Client: The target is an endonuclease/exonuclease/phosphatase domain-containing protein from Actinomycetes: MRLLRRLFHTLSIAVLAAGAMIGTAAPAAAETPVPEFPYMVNYKLWHWNISGYKMSRGSTTNGLIGVAASSIQNRSADFASFSEMCYGQYTALKNALRDANWPVDETNFSRWTPSISGDDHYCNGQDFGNAIFAKKPLGNASRWTLPSDGTDEPRTLTCVNTEDNVYLHYCTTHITTETPNNANQLRYVLDRLEAYHTSGHAALIGGDFNAQPHYGRLNGWYSSSLNTANNGSNTGQYRELDDNDSGNCPGYGEFTALHPPAPNNAPPCSATQPLAKVDLMFVRESRLLREFGGGYSGDSLDIAKSCSGIAATDDYPAKSCSDHRIIIGSVTLFAGKDGTVSAF

The starting minibinder is: MTEDEQFKEDFKMLQGFFKMIQKAWAQIKKLPRNDPEFQLNKEKLEMAVLTFGYYTKLALKKYAKNPKKYKKLMDLLMQVINLVIEYDKYME

Computed backbone of the complex, before any changes:
Amino acid sequence: MRLLRRLFHTLSIAVLAAGAMIGTAAPAAAETPVPEFPYMVNYKLWHWNISGYKMSRGSTTNGLIGVAASSIQNRSADFASFSEMCYGQYTALKNALRDANWPVDETNFSRWTPSISGDDHYCNGQDFGNAIFAKKPLGNASRWTLPSDGTDEPRTLTCVNTEDNVYLHYCTTHITTETPNNANQLRYVLDRLEAYHTSGHAALIGGDFNAQPHYGRLNGWYSSSLNTANNGSNTGQYRELDDNDSGNCPGYGEFTALHPPAPNNAPPCSATQPLAKVDLMFVRESRLLREFGGGYSGDSLDIAKSCSGIAATDDYPAKSCSDHRIIIGSVTLFAGKDGTVSAF
Amino acid sequence: MTEDEQFKEDFKMLQGFFKMIQKAWAQIKKLPRNDPEFQLNKEKLEMAVLTFGYYTKLALKKYAKNPKKYKKLMDLLMQVINLVIEYDKYME
Repeated sequence: MRLLRRLFHTLSIAVLAAGAMIGTAAPAAAETPVPEFPYMVNYKLWHWNISGYKMSRGSTTNGLIGVAASSIQNRSADFASFSEMCYGQYTALKNALRDANWPVDETNFSRWTPSISGDDHYCNGQDFGNAIFAKKPLGNASRWTLPSDGTDEPRTLTCVNTEDNVYLHYCTTHITTETPNNANQLRYVLDRLEAYHTSGHAALIGGDFNAQPHYGRLNGWYSSSLNTANNGSNTGQYRELDDNDSGNCPGYGEFTALHPPAPNNAPPCSATQPLAKVDLMFVRESRLLREFGGGYSGDSLDIAKSCSGIAATDDYPAKSCSDHRIIIGSVTLFAGKDGTVSAF
Repeated sequence: MTEDEQFKEDFKMLQGFFKMIQKAWAQIKKLPRNDPEFQLNKEKLEMAVLTFGYYTKLALKKYAKNPKKYKKLMDLLMQVINLVIEYDKYME
């Protein structure tokens, strides 16, 4: 009776079993409190480690901001997140997206999370950090500092919801490269996403994980239903949006960083993809709607070579806008409150 | 888009939820209750049922003045209700 009672509540009619045939008019217009129940939504996700100081030196005029704004628009992103952004680049991107009429509410579509303080002269005296942008007006933001890695760069998790759906959160993170602290930070982030799930909320995350799909420290993330030659031993609950690329390297997907890993960390498909995949987007498998056209997909986009003043290196040609690819995803999911969680 | 074309799309979506529910129910019936896949399929079934209920409410309102379309919606809803009755009994 528990699920049946909840189904009748969703239908707003206590006597649907036999009595629904009598209604000559629809119930009155109390039909729009959508957030109380799961519902189907497709989201377009976008993430970029823009290397904003390392490569672009905090520039707002070298082409980087234009590439980001154009890509967010052309890919119809619902959420876009950034790693390695200087604060001036964040404010410049806000203005570029306003000028493009991308946000529904130009006064409320972004959240900044600082990492390195401008007091240490990084980013030309501006703060360095991460950002989330959304097409729809934002509601709350939650921020956590991850367990320390002993470096001068604090790592963070930021999650937002839109005003129209308090039950779905888009999150971003940038995990440390420092072992074993990277595993501790991954655990911490995963625990926050699982707390959303146990509260009946959905969470999506995009970020720079500094970990490849086949790394053991991600086995607690990837669902046990994902078991390929390239990604196995998984015990988690999540699918990564580019983990089902049946055409190339199943379970791994496409590279996202232009610098090769150390030889003992080579990608499982190194003959065709010698570069690392470290930028990832995850969704909890219990939320996926696979029956509606596959449920999810992901891609990484070629690096734009239109950023002036960036010299060639062994890793990338001149004018490369970042040493990470933009990653995109499409996901269709149950985006509302999980009505199976007790309201009491 | 015509009303008939729109109904065809709406009804196809609802049938998709029913297929998802049936698939999850078939897995639940054959899995041991302590299997991680049992819990996954249980979560998917229950969320799909509630999501189906939400979209069925909207469709019943949208097509309230079309007896043929309304009846098709009600017939599909009754199939889901019957499955949920069996599921609730199984899960007791």

Consultant: All structures and outcomes here are computational predictions, with no assay behind them.

Client: The first trial is Y55N. Binder Tyr55, in helix 2, has no steady target contact. Does the change improve affinity?

Consultant: No, predicted affinity drops, and the complex cannot be modelled confidently. The old contacts don't explain why.

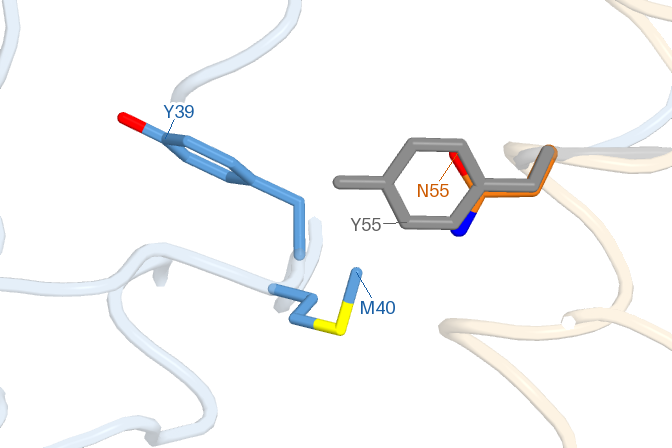
Y55N overlaid on the parent pose near target Tyr39 and Met40, with the old side chain gray, the new orange and target residues blue. Throughout, dashed lines are the polar contacts of just the one model drawn; the text counts only contacts that most of the models share.

Client: Binder Met47, in helix 2, packs against target Asp338. Does M47A improve complementarity?

Consultant: No, predicted binding worsens, with no reliable pose. Alanine is probably too short to fill methionine's space.

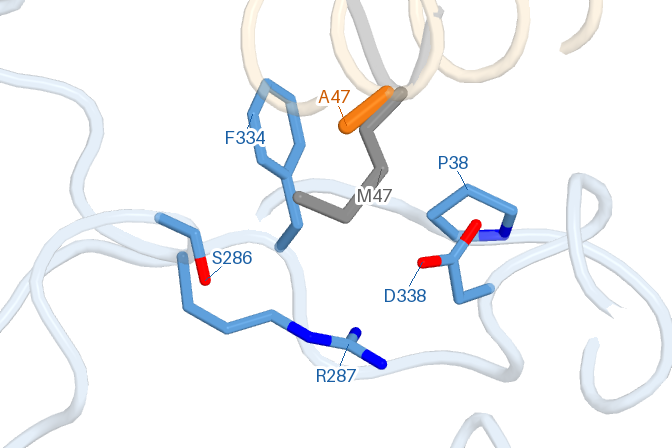
M47A overlaid on the parent pose near target Pro38, Phe334 and Asp338.

Client: Does M20I+T51S+M91L make the binder stickier? Its Met20, in helix 1, touches target Leu289 and Glu291, its Thr51 touches target Phe334, and its Met91 has no steady partner.

Consultant: Yes, it is predicted to be stickier and becomes the parent sequence. Ile20 packs on target Glu291 and Phe292, Ser51 keeps Phe334 and hydrogen-bonds to the target's Pro38 backbone, and Leu91 stays unengaged. Binder Lys44 also bonds to the target's Leu288 backbone. The added hydrogen bonds may help, but no single change can be credited.

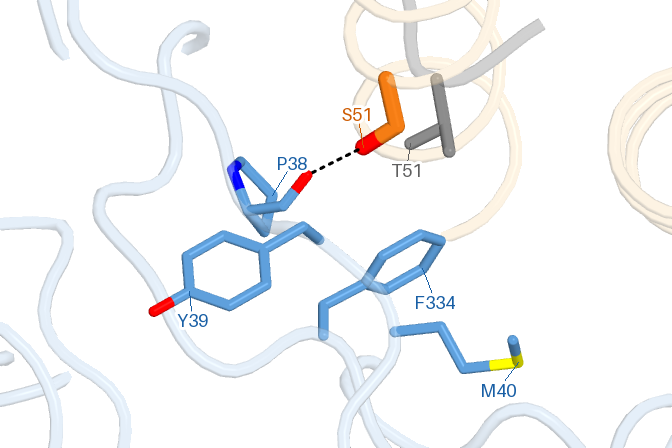
T51S beside target Pro38, Tyr39, Met40 and Phe334.

Client: Indicate whether A64L+Y87F raises, lowers or preserves binding. Binder Ala64 is a loop residue without steady contact, while Tyr87, in helix 3, rests on target Leu3.

Consultant: It preserves predicted binding, so the parent sequence stays. Leu64 finds no partner and Phe87 still meets target Leu3, suggesting that the hydroxyl is dispensable.

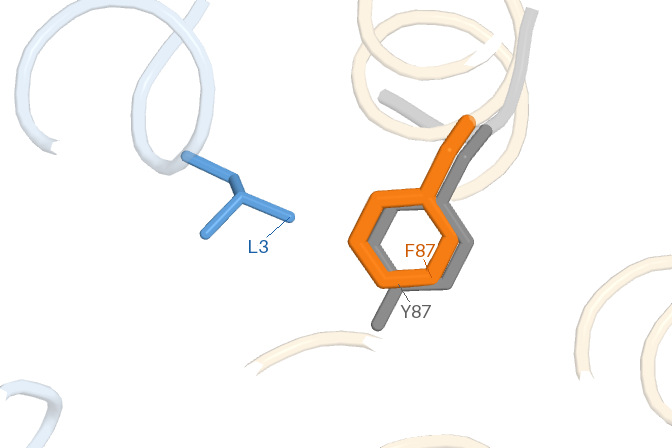
Y87F beside target Leu3.

Client: In helix 3, binder Tyr70 has no steady contact and Leu77 touches target Leu11. Is Y70F+L77F a gain, loss or wash?

Consultant: A predicted wash, so it isn't kept. Phe70 stays unengaged, while Phe77 reaches target Leu7 and Leu11. Other contacts appear too, including binder Met13 on target Met40, but extra contacts need not mean a better fit.

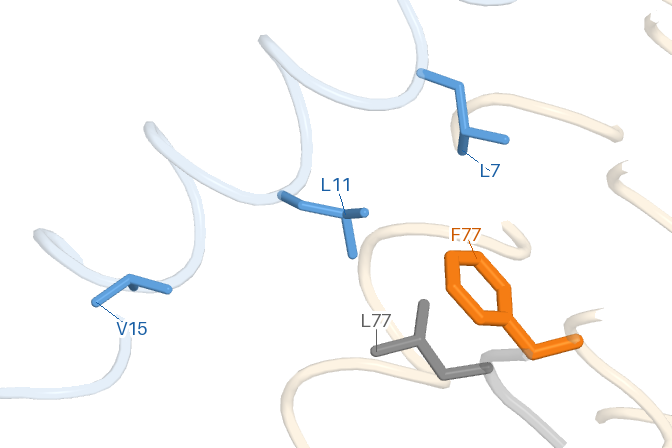
L77F beside target Leu7, Leu11 and Val15.

Client: In the parent sequence, Met47 touches target Ser286, Arg287, Phe334 and Asp338, Tyr55 grazes target Tyr39 and Met40, and Lys61 has no steady partner. Would M47Q+Y55R+K61E make a poorer binder?

Consultant: Yes, a far poorer one in the prediction, with no trustworthy pose. Polar glutamine may suit the site beside target Phe334 badly, though the two charge changes could also be responsible.

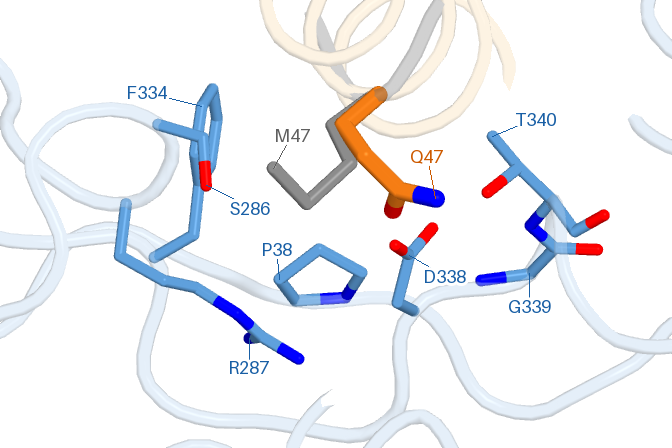
M47Q overlaid on the parent pose near target Ser286, Arg287, Phe334 and Asp338.

Client: Binder Ile20 lies against target Glu291 and Phe292, while Lys23 has no steady contact. Does I20P+K23P improve affinity?

Consultant: No, predicted affinity drops sharply, and no confident placement emerges. Proline lacks the backbone NH that a helix needs, so two probably distort helix 1.

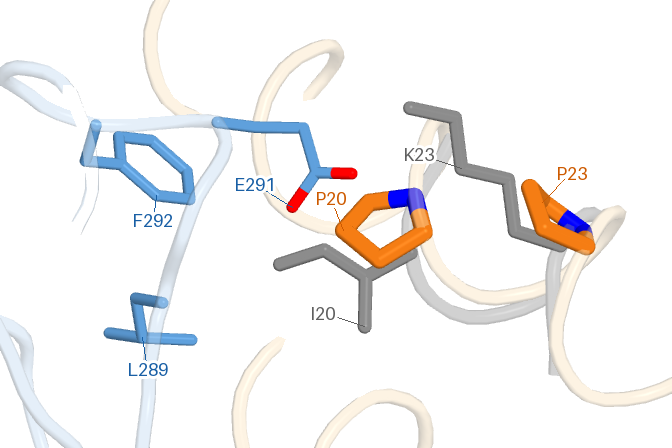
I20P+K23P overlaid on the parent pose near target Leu289, Glu291 and Phe292.

Client: Binder Leu58, in helix 2, has no steady target contact. Does L58E improve complementarity?

Consultant: Yes, predicted binding improves, and this becomes the parent sequence. Glu58 has no steady partner either, so contacts don't explain the gain.

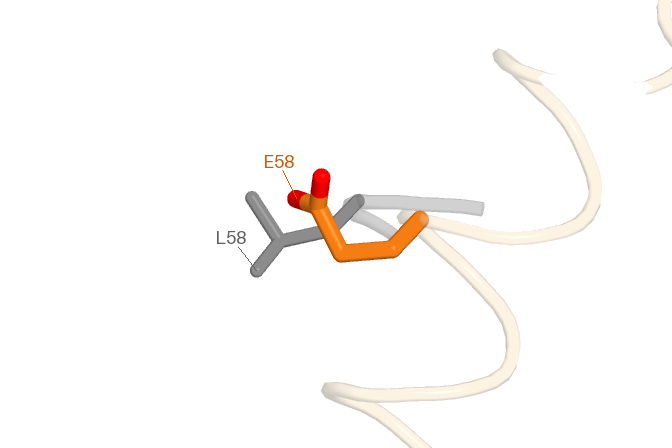
L58E, with no target residue close enough to draw.

Client: Binder Tyr55 now packs on target Met40 and hydrogen-bonds to its backbone, while Ile81, in helix 3, touches target Phe8. Does Y55A+I81V make the binder stickier?

Consultant: No, it is predicted to be far less sticky, without a dependable pose. Both side chains shrink and alanine cannot supply that hydrogen bond, so either change could be to blame.

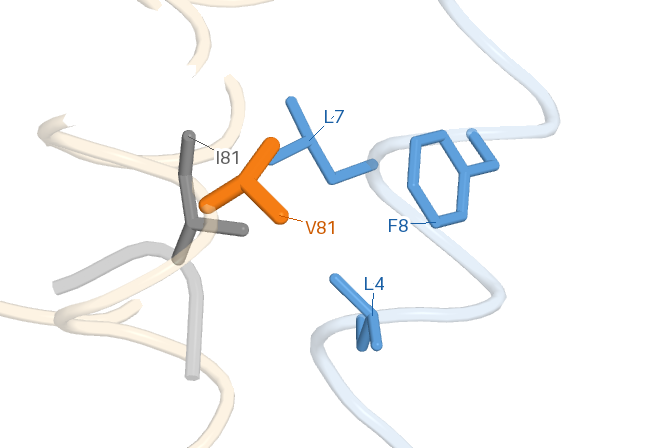
I81V beside target Leu4, Leu7 and Phe8.

Client: Binder Leu40, in helix 2, only brushes target Gln237, Glu285 and Ser286. Does L40A raise, lower or preserve binding?

Consultant: It lowers predicted binding greatly. Ala40 has no steady contact and the pose shifts. Binder Ile20 loses target Phe292, and binder Glu43 loses its bonds to target His197 and Arg284. The cost may come from that rearrangement more than from leucine's own faint contacts.

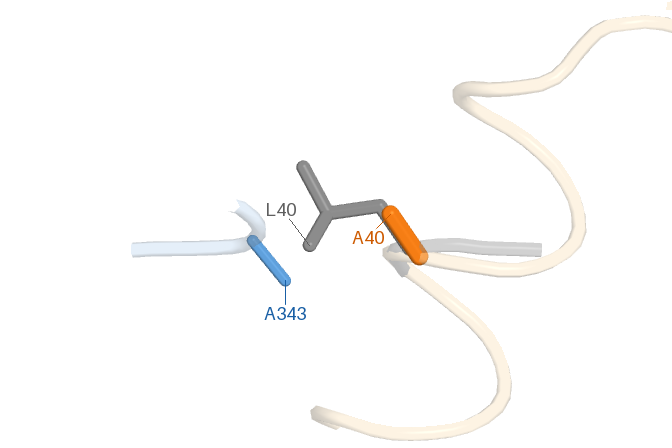
L40A near target Ala343, with the old binder overlaid on the new pose.

Client: Binder Glu43 forms a salt bridge with target Arg284 and hydrogen-bonds to target His197 and Ser286. Quick check on E43W: gain, loss or wash?

Consultant: A large predicted loss, with no credible pose. Bulky, uncharged tryptophan probably cannot replace glutamate in this polar network.

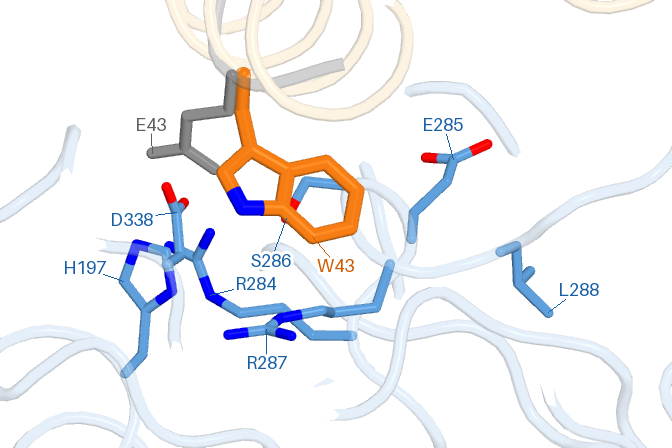
E43W overlaid on the parent pose near target His197, Arg284 and Ser286.

Client: Binder Met47 sits among target Pro38, Ser286, Arg287, Phe334 and Asp338, and Thr56 touches target Leu11. Suppose M47Y+T56M were present. Would the binder be poorer?

Consultant: Yes, predicted binding is far poorer. Met56 keeps target Leu11, but Tyr47 trades Pro38, Ser286 and Arg287 for target Leu289. Binder Phe17, Ile20 and Lys44 each lose a contact. A rigid ring may fit worse than flexible methionine, though T56M could contribute.

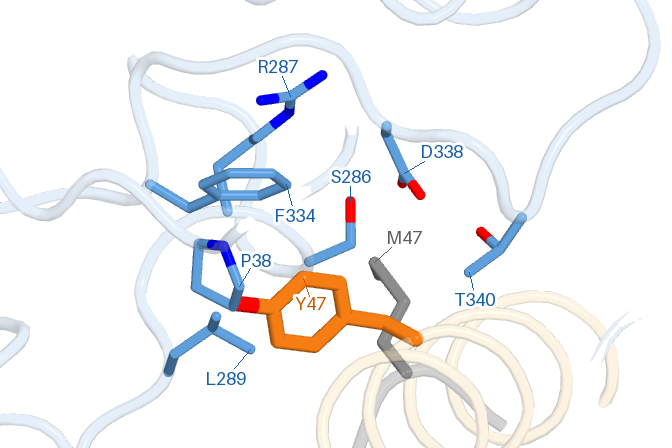
M47Y beside target Leu289, Phe334 and Asp338.

Client: Binder Leu40 still skims target Gln237, Glu285 and Ser286, and Tyr55 packs and hydrogen-bonds at target Met40. Does L40S+Y55N improve affinity?

Consultant: Yes, predicted affinity improves, giving a new parent sequence with a shifted pose. Ser40 has no steady contact, while Asn55 hydrogen-bonds to the backbone of target Met40 and Asn42. Binder Asp10 gains a salt bridge to target Lys44, although binder Phe17 leaves target Phe292 and Phe334, and Ile20 leaves target Glu291. Y55N alone hurt the starting design, so its value seems to depend on context, perhaps on a pose that brings its amide to this target strand.

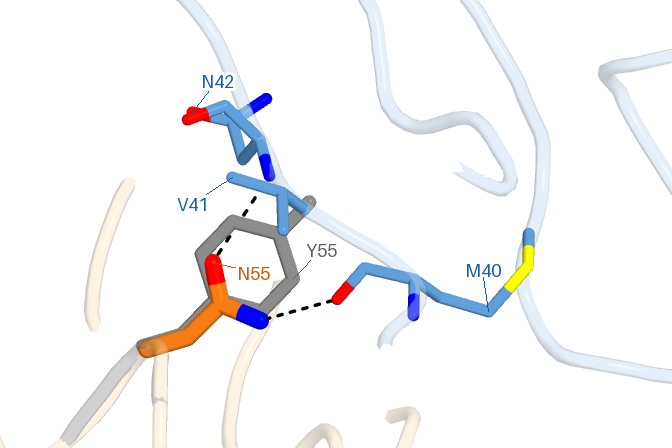
Y55N beside target Met40, Val41 and Asn42, with the old binder overlaid on the new pose.

Client: Binder Glu43 now rests on target Ala343. Does E43D improve complementarity?

Consultant: No, predicted binding is essentially unchanged, and the parent sequence stays. Asp43 has no steady partner, and binder Tyr54 loses a hydrogen bond to target Asp164. With the old salt bridge already gone, shortening this acid apparently costs little.

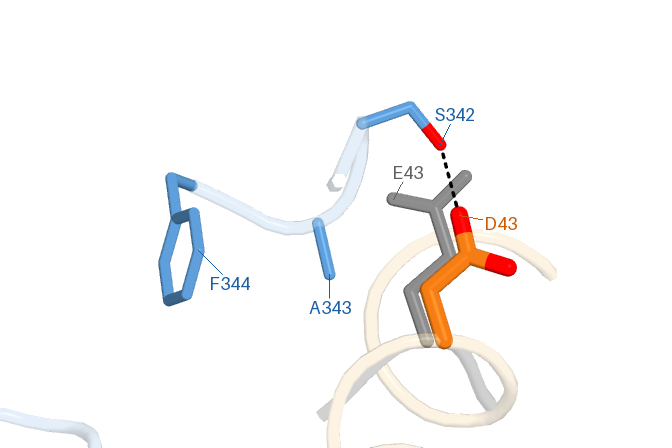
E43D near target Ser342, Ala343 and Phe344.

Client: Binder Ile20 touches target Phe292, Glu43 touches target Ala343, and Leu50 packs on target Leu3, Arg6 and Tyr39. Does I20Y+E43F+L50Y make it stickier?

Consultant: No, far less sticky in the prediction. Tyr20 meets target Glu291 instead, and Phe43 has no steady contact. Tyr50 keeps target Leu3 and hydrogen-bonds to Arg6, but it and binder Tyr54 both lose target Tyr39. The three rings may be too bulky, though their effects can't be separated.

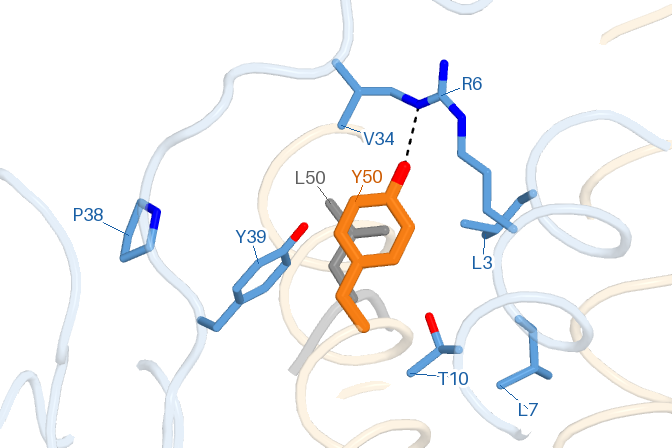
L50Y among target Leu3, Arg6 and Tyr39.

Client: Binder Lys44 packs on target Phe292, and Lys57 on target Leu11. Does K44I+K57L raise, lower or preserve binding?

Consultant: It lowers predicted binding, so it is dropped. Ile44 touches target Glu291 and Phe292, while Leu57 moves to target Ile13. Lysine may do better because it offers both a greasy stem and a water-friendly tip, but the contacts don't settle this.

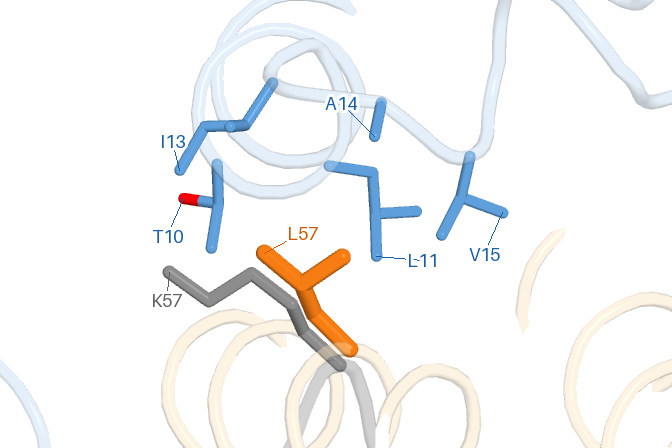
K57L near target Leu11 and Ile13.

Client: Which design is best overall, and what does this target want?

Consultant: The best carries M20I+L40S+T51S+Y55N+L58E+M91L. It is predicted to bind far better than the start, with a confidently modelled interface: MTEDEQFKEDFKMLQGFFKIIQKAWAQIKKLPRNDPEFQSNKEKLEMAVLSFGYNTKEALKKYAKNPKKYKKLMDLLMQVINLVIEYDKYLE

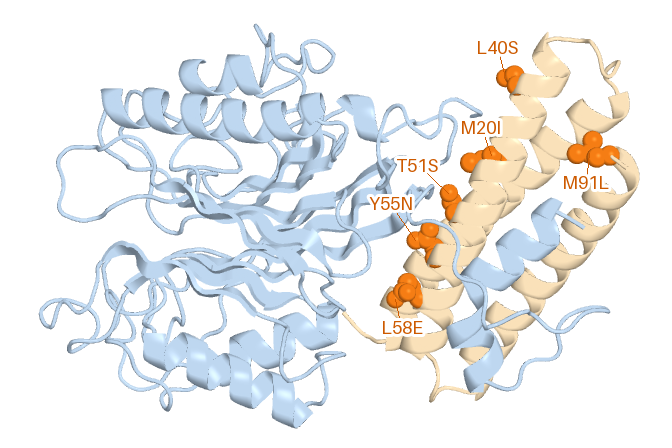
The final complex, with the target pale blue, the binder pale orange and side chains that differ from the start as orange spheres.

Consultant: The predictions favor a hydrophobic face against the target's N-terminal helix. Binder Val49, Leu50, Leu77, Ile81, Val84, Ile85 and Tyr87 cover target Leu3, Leu4, Leu7, Phe8 and Leu11, while binder Asp88 hydrogen-bonds to the backbone at that helix's start. Most of these were never varied alone.

They also favor flexible methionine at binder position 47, against target Met40, Phe292, Phe334 and Phe344, with binder Phe17 on Met40 and Ile20 on Phe292. Small polar side chains, binder Ser51 and Asn55, hydrogen-bond to the target strand at Met40 and Asn42, though Asn55 helped only alongside Ser40. Binder Tyr54 packs on target Phe37, Tyr39 and Val41, and binder Asp10 and Glu58 pair with target Lys44 and Lys136 respectively.

On the binder, the predictions argue against prolines in helix 1, alanine at 40 or 47, tryptophan at 43, several new rings at once, and making both Lys44 and Lys57 hydrophobic.